Scientist: How does a small protein grip a surface where greasy side chains lie among charged ones and exposed strand backbone? That is the problem at this site on a GGDEF domain-containing protein from Pectobacterium aroidearum.

The target is: MAIIDIDLFKNINDQYGHLAGDAVLKELAVLMRMSLRQEDLVARLGGEEFIILLKDISYQTAMMTIERIRKAIEQHTLEYDRQTLHFTISAGIAAYRSDLASVEDWIQLADANLYAAKRQGRNCVK

The starting 78-residue minibinder is: SFLEAALKILEERSKEIRELLRLIEENAGDKEKAEEYRKKLKVVTVKTALFIFKVKDVYPNQRVDIDEGIINIEYLPQ

This is the structural model for those sequences.
């Protein structure tokens, strides 16, 4: 799984207004789906946080997929109300392993990697 | 039928996720409680997604998304 968070989303809302933040959320959803297969699942948890489940792929392929999404977002210019907006994401990835005791442990590993991505400067996948 | 049972399970999961979102908002002033509910939300969401993969193994011609507890299904065979 990958847990994704929009970098500095509060700042976007504060600087450009809540409707601009909503436009960023919609554009993020579009960009993610362009890079994902039909069988992949996207879940918006609330606010600016998303989970992606990638079925039947290796950790390395999952990393490449999420990195492709991150790069597409980094290079994307969002036009909203005659304004240009730029935003980035941070992501934490955890492959399912049989030695994980629970879904809780799987989520905790992905969350830890997301936290590391944020601490290491944001706009990266861990 | 399997499909009917699956849709009932997904409806129950949707209600559970939406209740957790409500509890998080209601407990915004209690960071420990809000974080406890947020952890549960992630667990229920991931378990729901894993169940959806099992449903898609039987009915592969649909796209499914979860948006704040709303489970969007573009097509399920009947």
């Amino acid at each position: 799984m990958a847990i994704i968070d929009i970098d500095l989303f509060k700042n976007i809302n504060d600087q450009y207004g809540h409707l601009a933040g909503d436009a960023v959320l919609k554009e993020l959803a579009v960009l993610m789906r362009m890079s994902l297969r039909q069988e992949d699942l996207v879940a918006r948890l609330g606010g600016e946080e998303f989970i992606i489940l990638l079925k039947d792929i290796s950790y390395q392929t999952a990393m490449m997929t999420i990195e492709r999404i991150r790069k597409a977002i980094e290079q994307h210019t969002l036009e909203y109300d005659r304004q240009t907006l730029h935003f980035t994401i941070s992501a934490g990835i955890a492959a399912y392993r049989s030695d994980l005791a629970s879904v809780e442990d799987w989520i905790q590993l992905a969350d830890a990697n997301l936290y590391a991505a944020k601490r290491q400067g944001r706009n990266c996948v861990k | 039928s399997f499909l009917e049972a699956a849709l009932k399970i997904l409806e129950e999961r949707s209600k559970e996720i939406r209740e957790l979102l409500r509890l998080i908002e209601e407990n915004a002033g209690d960071k420990e409680k809000a974080e406890e509910y947020r952890k549960k939300l992630k667990v229920v969401t991931v378990k729901t997604a894993l169940f959806i993969f099992k449903v898609k193994d039987v009915y592969p011609n649909q796209r499914v998304d979860i948006d704040e507890g709303i489970i969007n299904i573009e097509y399920l065979p009947q």

Colleague: The binder lays its second helix across hydrophobic target residues, including L41, L45, L53, V103, W106 and I107, while its first strand pairs with target V42 and R44. Every structure and binding effect here comes from computation, not experiment.

Scientist: With that design as the baseline, does T45->Y, in the second helix, make a better binder?

Colleague: No, a worse one, by prediction. Threonine rests against target L45. Tyrosine instead hydrogen-bonds to the backbone of target L41, V42 and A43 and reaches I51 and L53. But the binder shifts, and its K56 loses a hydrogen bond to target Q38. The ring probably fits only by displacing the binder.

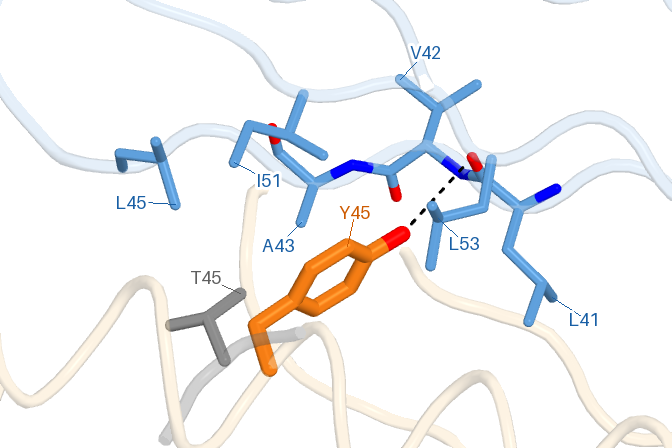
T45->Y beside target L41, V42, A43, L45, I51 and L53, with the old side chain gray, the new one orange and the target's residues blue. Here and below, any dashes link polar atoms that lie close in one sampled model; the text counts only contacts that most of the models share.

Scientist: Gain, loss or no change from D67->N, in the first strand?

Colleague: No change is predicted. Aspartate forms a salt bridge with target R44, which neutral asparagine only grazes. That charge pair seems dispensable, and the baseline stays.

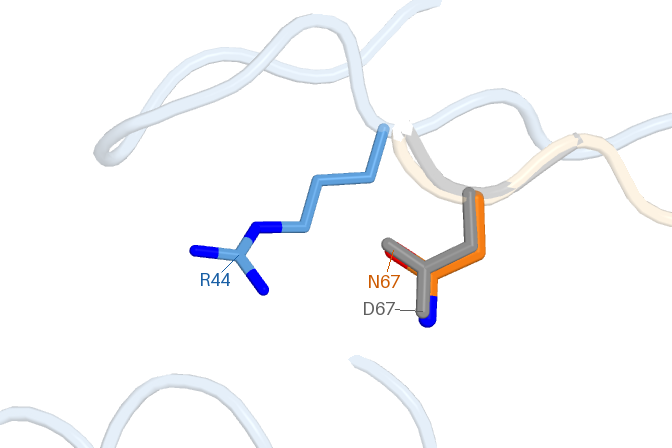
D67->N near target R44.

Scientist: Does the V46->W mutant bind more tightly or more loosely than the baseline?

Colleague: Far more loosely, the prediction says. Valine, on the second helix, nestles among target M1, V103, W106 and I107. With tryptophan there is no reliable pose, which suggests that this hollow cannot take a large ring.

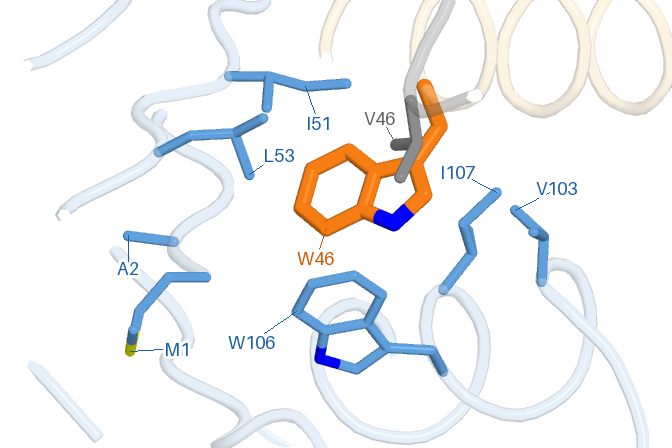
V46->W among target M1, A2, I51, L53, V103, W106 and I107.

Scientist: Describe how V43->M, a turn earlier on that helix, compares.

Colleague: It is predicted to bind much as the baseline does. Valine lies against target E104 and I107, whereas methionine only brushes V103 and I107. Close packing here appears to matter little, and valine stays.

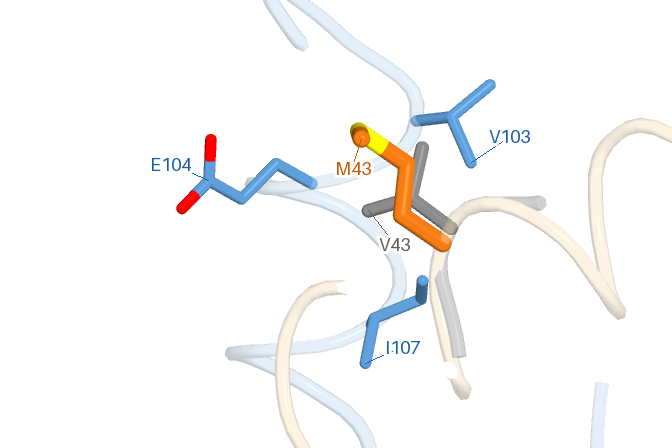
V43->M near target V103, E104 and I107.

Scientist: Good or bad for binding: L21->R, K42->R and V46->M together?

Colleague: Bad, as modelled. In the first helix, position 21 loses its faint touch on target L45. At 42, in the second, arginine keeps lysine's salt bridges to target E49 and D111 but not its packing against L45 and I107. Methionine at 46 keeps target I107 but trades M1, V103 and W106 for I3 and L45. Disturbed packing may be the cost, though no single mutation can be blamed.

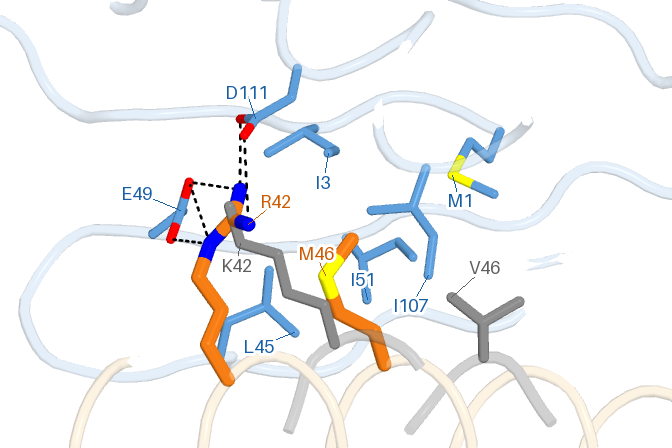
V46->M and K42->R with target M1, I3, L45, E49, I51, I107 and D111.

Scientist: Do V46->Q, K47->L and D65->E make a better binder?

Colleague: No, a far worse one in the prediction, with no dependable pose. The original K47 leans on target V103, and D65 pairs with target R33. A polar amide in valine's greasy hollow is a plausible culprit, but the mutations come together.

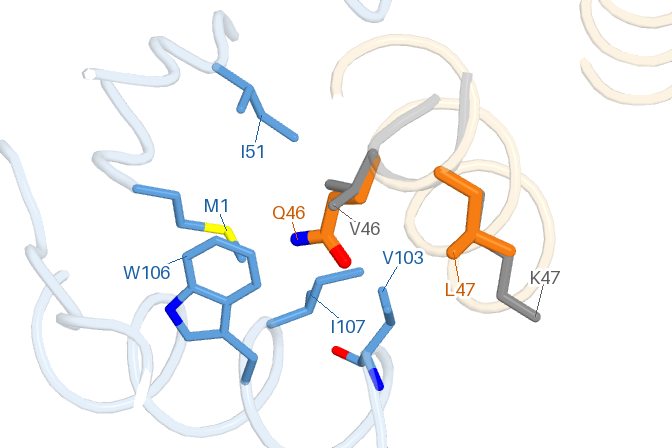
V46->Q and K47->L, laid onto the earlier design's pose, with target M1, I51, V103, W106 and I107.

Scientist: Gain, loss or no change from T45->N, L50->W and I52->A, all in the second helix?

Colleague: A large predicted loss. The original residues touch target L45, W106 and L41 respectively, and the mutant has no convincing placement. Added polarity at 45, crowding at 50 and lost packing at 52 could each contribute.

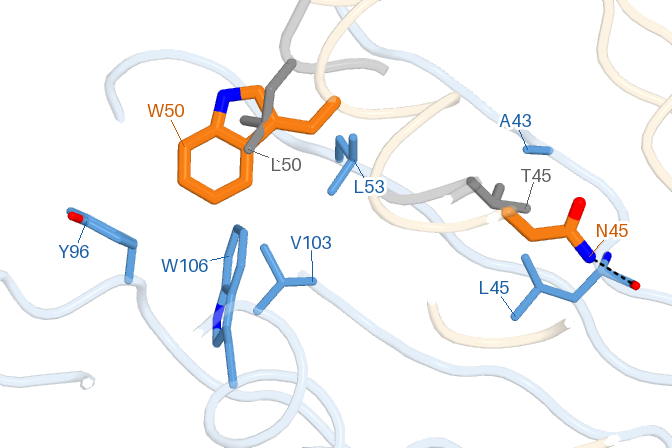
L50->W and T45->N with target A43, L45, L53, Y96, V103 and W106.

Scientist: Is binding tighter or looser with V43->I?

Colleague: Neither; it is expected to bind about as well. Isoleucine meets target E104 and I107 just as valine does. Together with the methionine result, that suggests a tolerant position. The starting design remains the baseline.

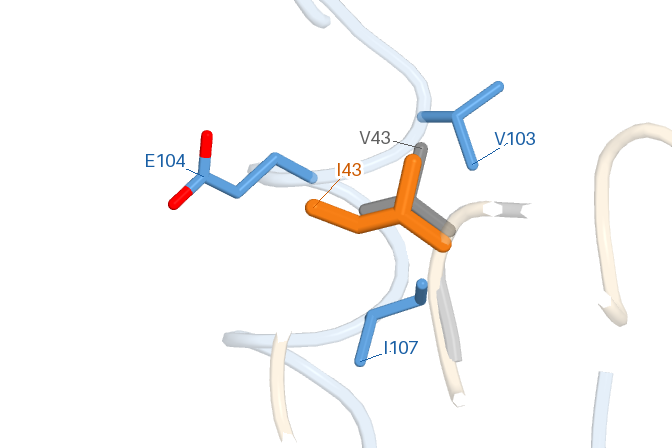
V43->I beside target V103, E104 and I107.

Scientist: Describe how the mutant with L50->I, P60->K and D67->E binds.

Colleague: More weakly than the baseline, by prediction. Leucine sits against target W106, while isoleucine only skims it, L53 and V103. Loop position 60 loses a light touch on target Q38, and glutamate at 67 keeps the bridge to target R44. Poorer packing at 50 or losing proline's rigidity might explain it.

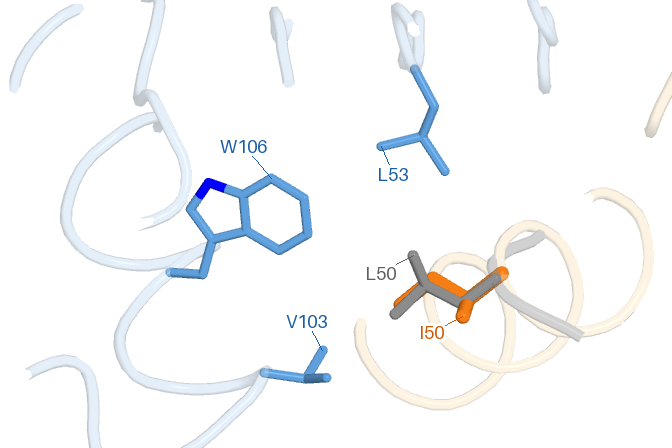
L50->I near target L53, V103 and W106.

Scientist: Good or bad for binding: K56->M, late in the second helix?

Colleague: Good, as computed, and it becomes the baseline. Lysine hydrogen-bonds to the backbone of target Q38. Methionine gives that up and rests against target E39, while binder V64 gains contact with target L41. An uncharged chain may settle against this loop more easily, since it has no charge to strip of water.

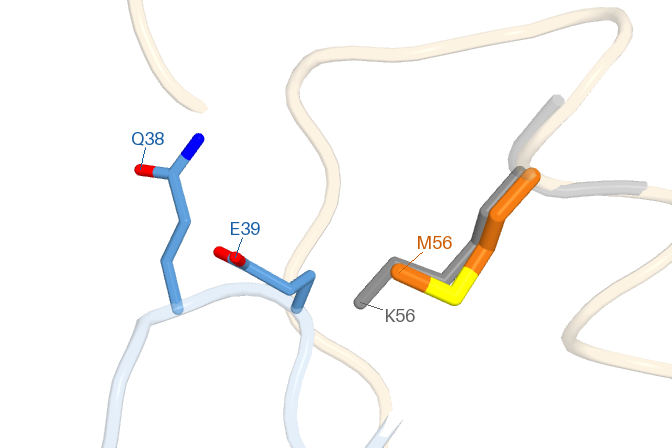
K56->M beside target Q38 and E39.

Scientist: Does adding K42->D, D57->G and L76->F make a better binder?

Colleague: No, a much worse one is predicted, with no trustworthy pose. Aspartate at 42 would face the acidic target E49 and D111 that lysine pairs with. Glycine removes the salt bridge from 57 to target K55, and phenylalanine enlarges a loop residue that touches target Q38. Repulsion is a likely contributor, but it isn't isolated.

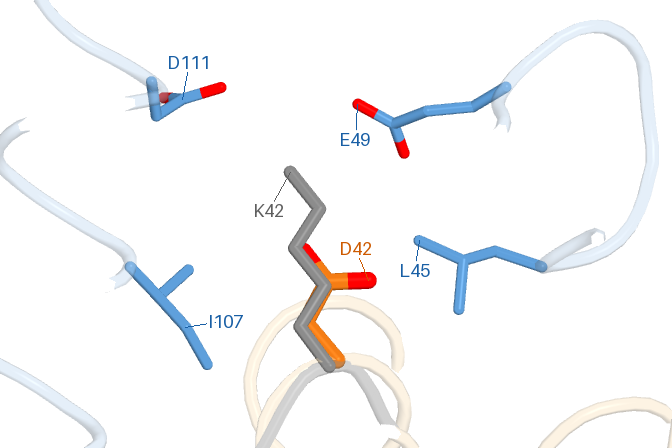
K42->D with target L45, E49, I107 and D111.

Scientist: Gain, loss or no change from I66->L, in the first strand?

Colleague: A large loss, as modelled. Both residues contact target L41 and A43 and make backbone hydrogen bonds with V42 and R44. Nearby, binder V64 loses its hydrogen bond to target R33 and its contact with L41. Isoleucine's branching near the backbone suits strands and may steady this one, but the contacts don't account for so large a drop.

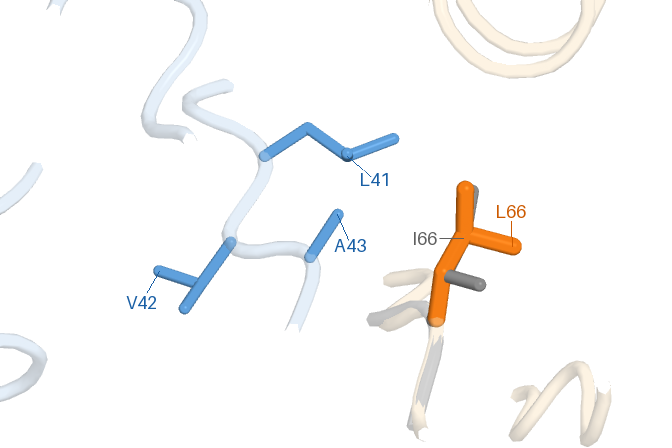
I66->L beside target L41, V42 and A43.

Scientist: Tighter or looser with K42->Y, F53->Y and Q62->T?

Colleague: Looser, by prediction. Tyrosine at 42 keeps hydrophobic contacts but replaces the salt bridges with a hydrogen bond to target E49. At 53, in the second helix, the added hydroxyl bonds to the backbone of target E39 and L53, but the ring leaves L41. In the strand, position 62 gains a backbone hydrogen bond to target Q38. The new bonds apparently don't repay what is lost, so the K56->M design stays.

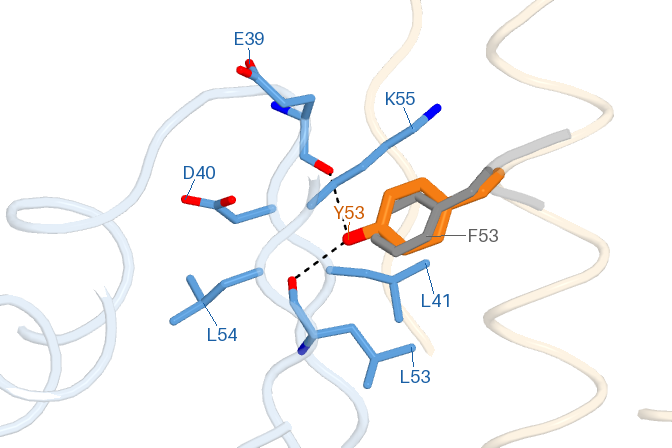
F53->Y with target E39, D40, L41, L53, L54 and K55.

Scientist: Describe how A49->I, in the middle of the second helix, compares.

Colleague: Its predicted binding matches the baseline's, so it isn't kept. Isoleucine touches target L41 and L53, as alanine does. Elsewhere, binder L50 gains target L53 while binder V64 and D65 lose their links to target R33. There seems to be room, but this added bulk finds no new partner.

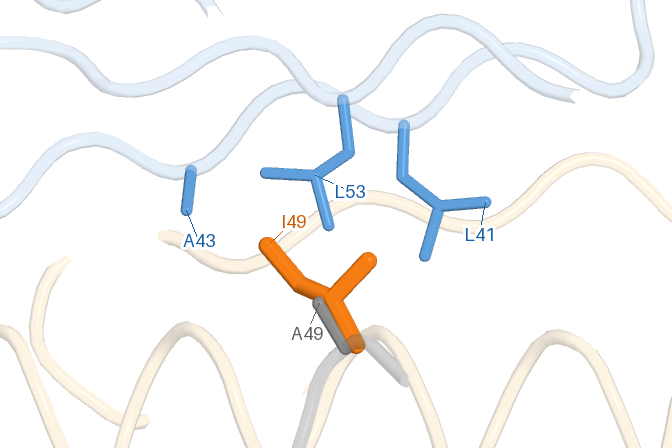
A49->I near target L41, A43 and L53.

Scientist: Good or bad for binding: A49->M?

Colleague: Good, the prediction says, and it joins the baseline. Methionine keeps target L41 and L53 and extends to V42, A43 and I51. Binder L50 also gains target L53, although binder V64 and I66 lose target L41. A long, flexible chain probably fills space that alanine and isoleucine cannot reach.

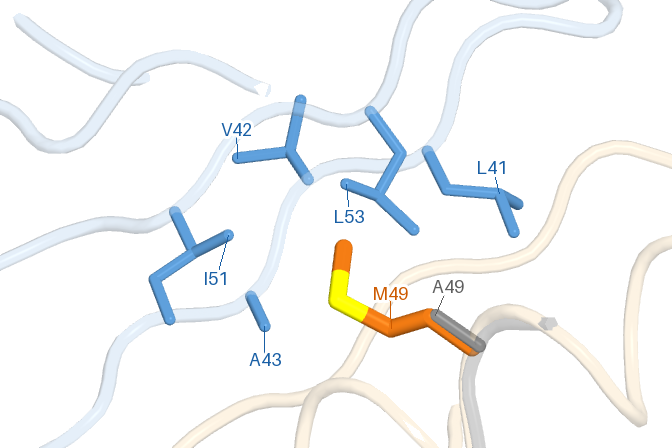
A49->M among target L41, V42, A43, I51 and L53.

Scientist: Do I17->M, K39->Q and Q62->M make a better binder?

Colleague: Yes, in the prediction, and all are kept. Position 17, in the first helix, has no lasting target contact either way. At 39, in the second, lysine has none, and glutamine just brushes target I107 and D111. Position 62 bonds through its backbone to target Q38 both before and after. These contacts don't explain the gain, and no single mutation can take the credit.

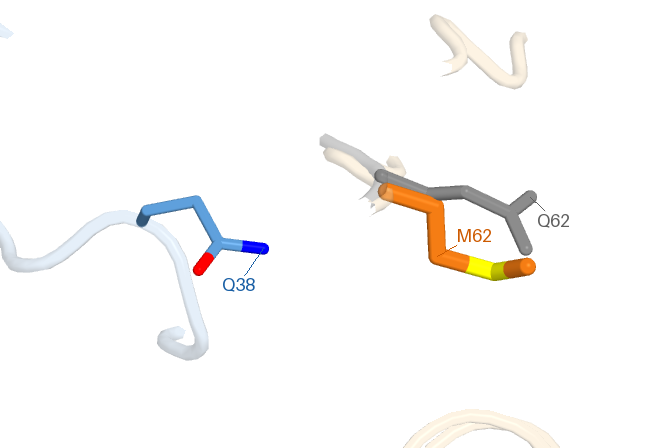
Q62->M beside target Q38.

Scientist: Which design is best overall?

Colleague: That one, carrying I17->M, K39->Q, A49->M, K56->M and Q62->M. It is predicted to bind far better than the starting design, with a confidently modelled interface.

Its sequence is: SFLEAALKILEERSKEMRELLRLIEENAGDKEKAEEYRQKLKVVTVKTMLFIFKVMDVYPNMRVDIDEGIINIEYLPQ

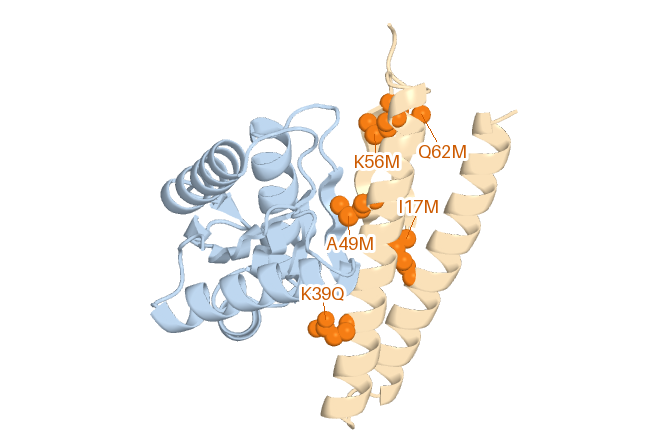
The whole final complex, with the target pale blue, the binder pale orange and side chains that differ from the start as orange spheres.

Scientist: So what does this target want from a binder?

Colleague: The predictions favor a helix with well-fitted hydrophobic side chains: compact valine at 46 against target V103, W106 and I107, flexible methionine at 49 reaching toward A43 and I51, and methionine at 56 against E39. Alongside it, they favor isoleucine at 66, on a strand paired with target V42 and R44.

Lysine at binder 42, bridging target E49 and D111, leucine at 50 and phenylalanine at 53 also look worth keeping, though they change only alongside other mutations. Binder positions 43 and 67 appear forgiving.

The predictions argue against large rings at binder 45 and 46, leucine at 66 and, less certainly, a polar residue at 46 or an acid at 42. They favor filling available hydrophobic space over adding hydrogen bonds at the cost of existing packing.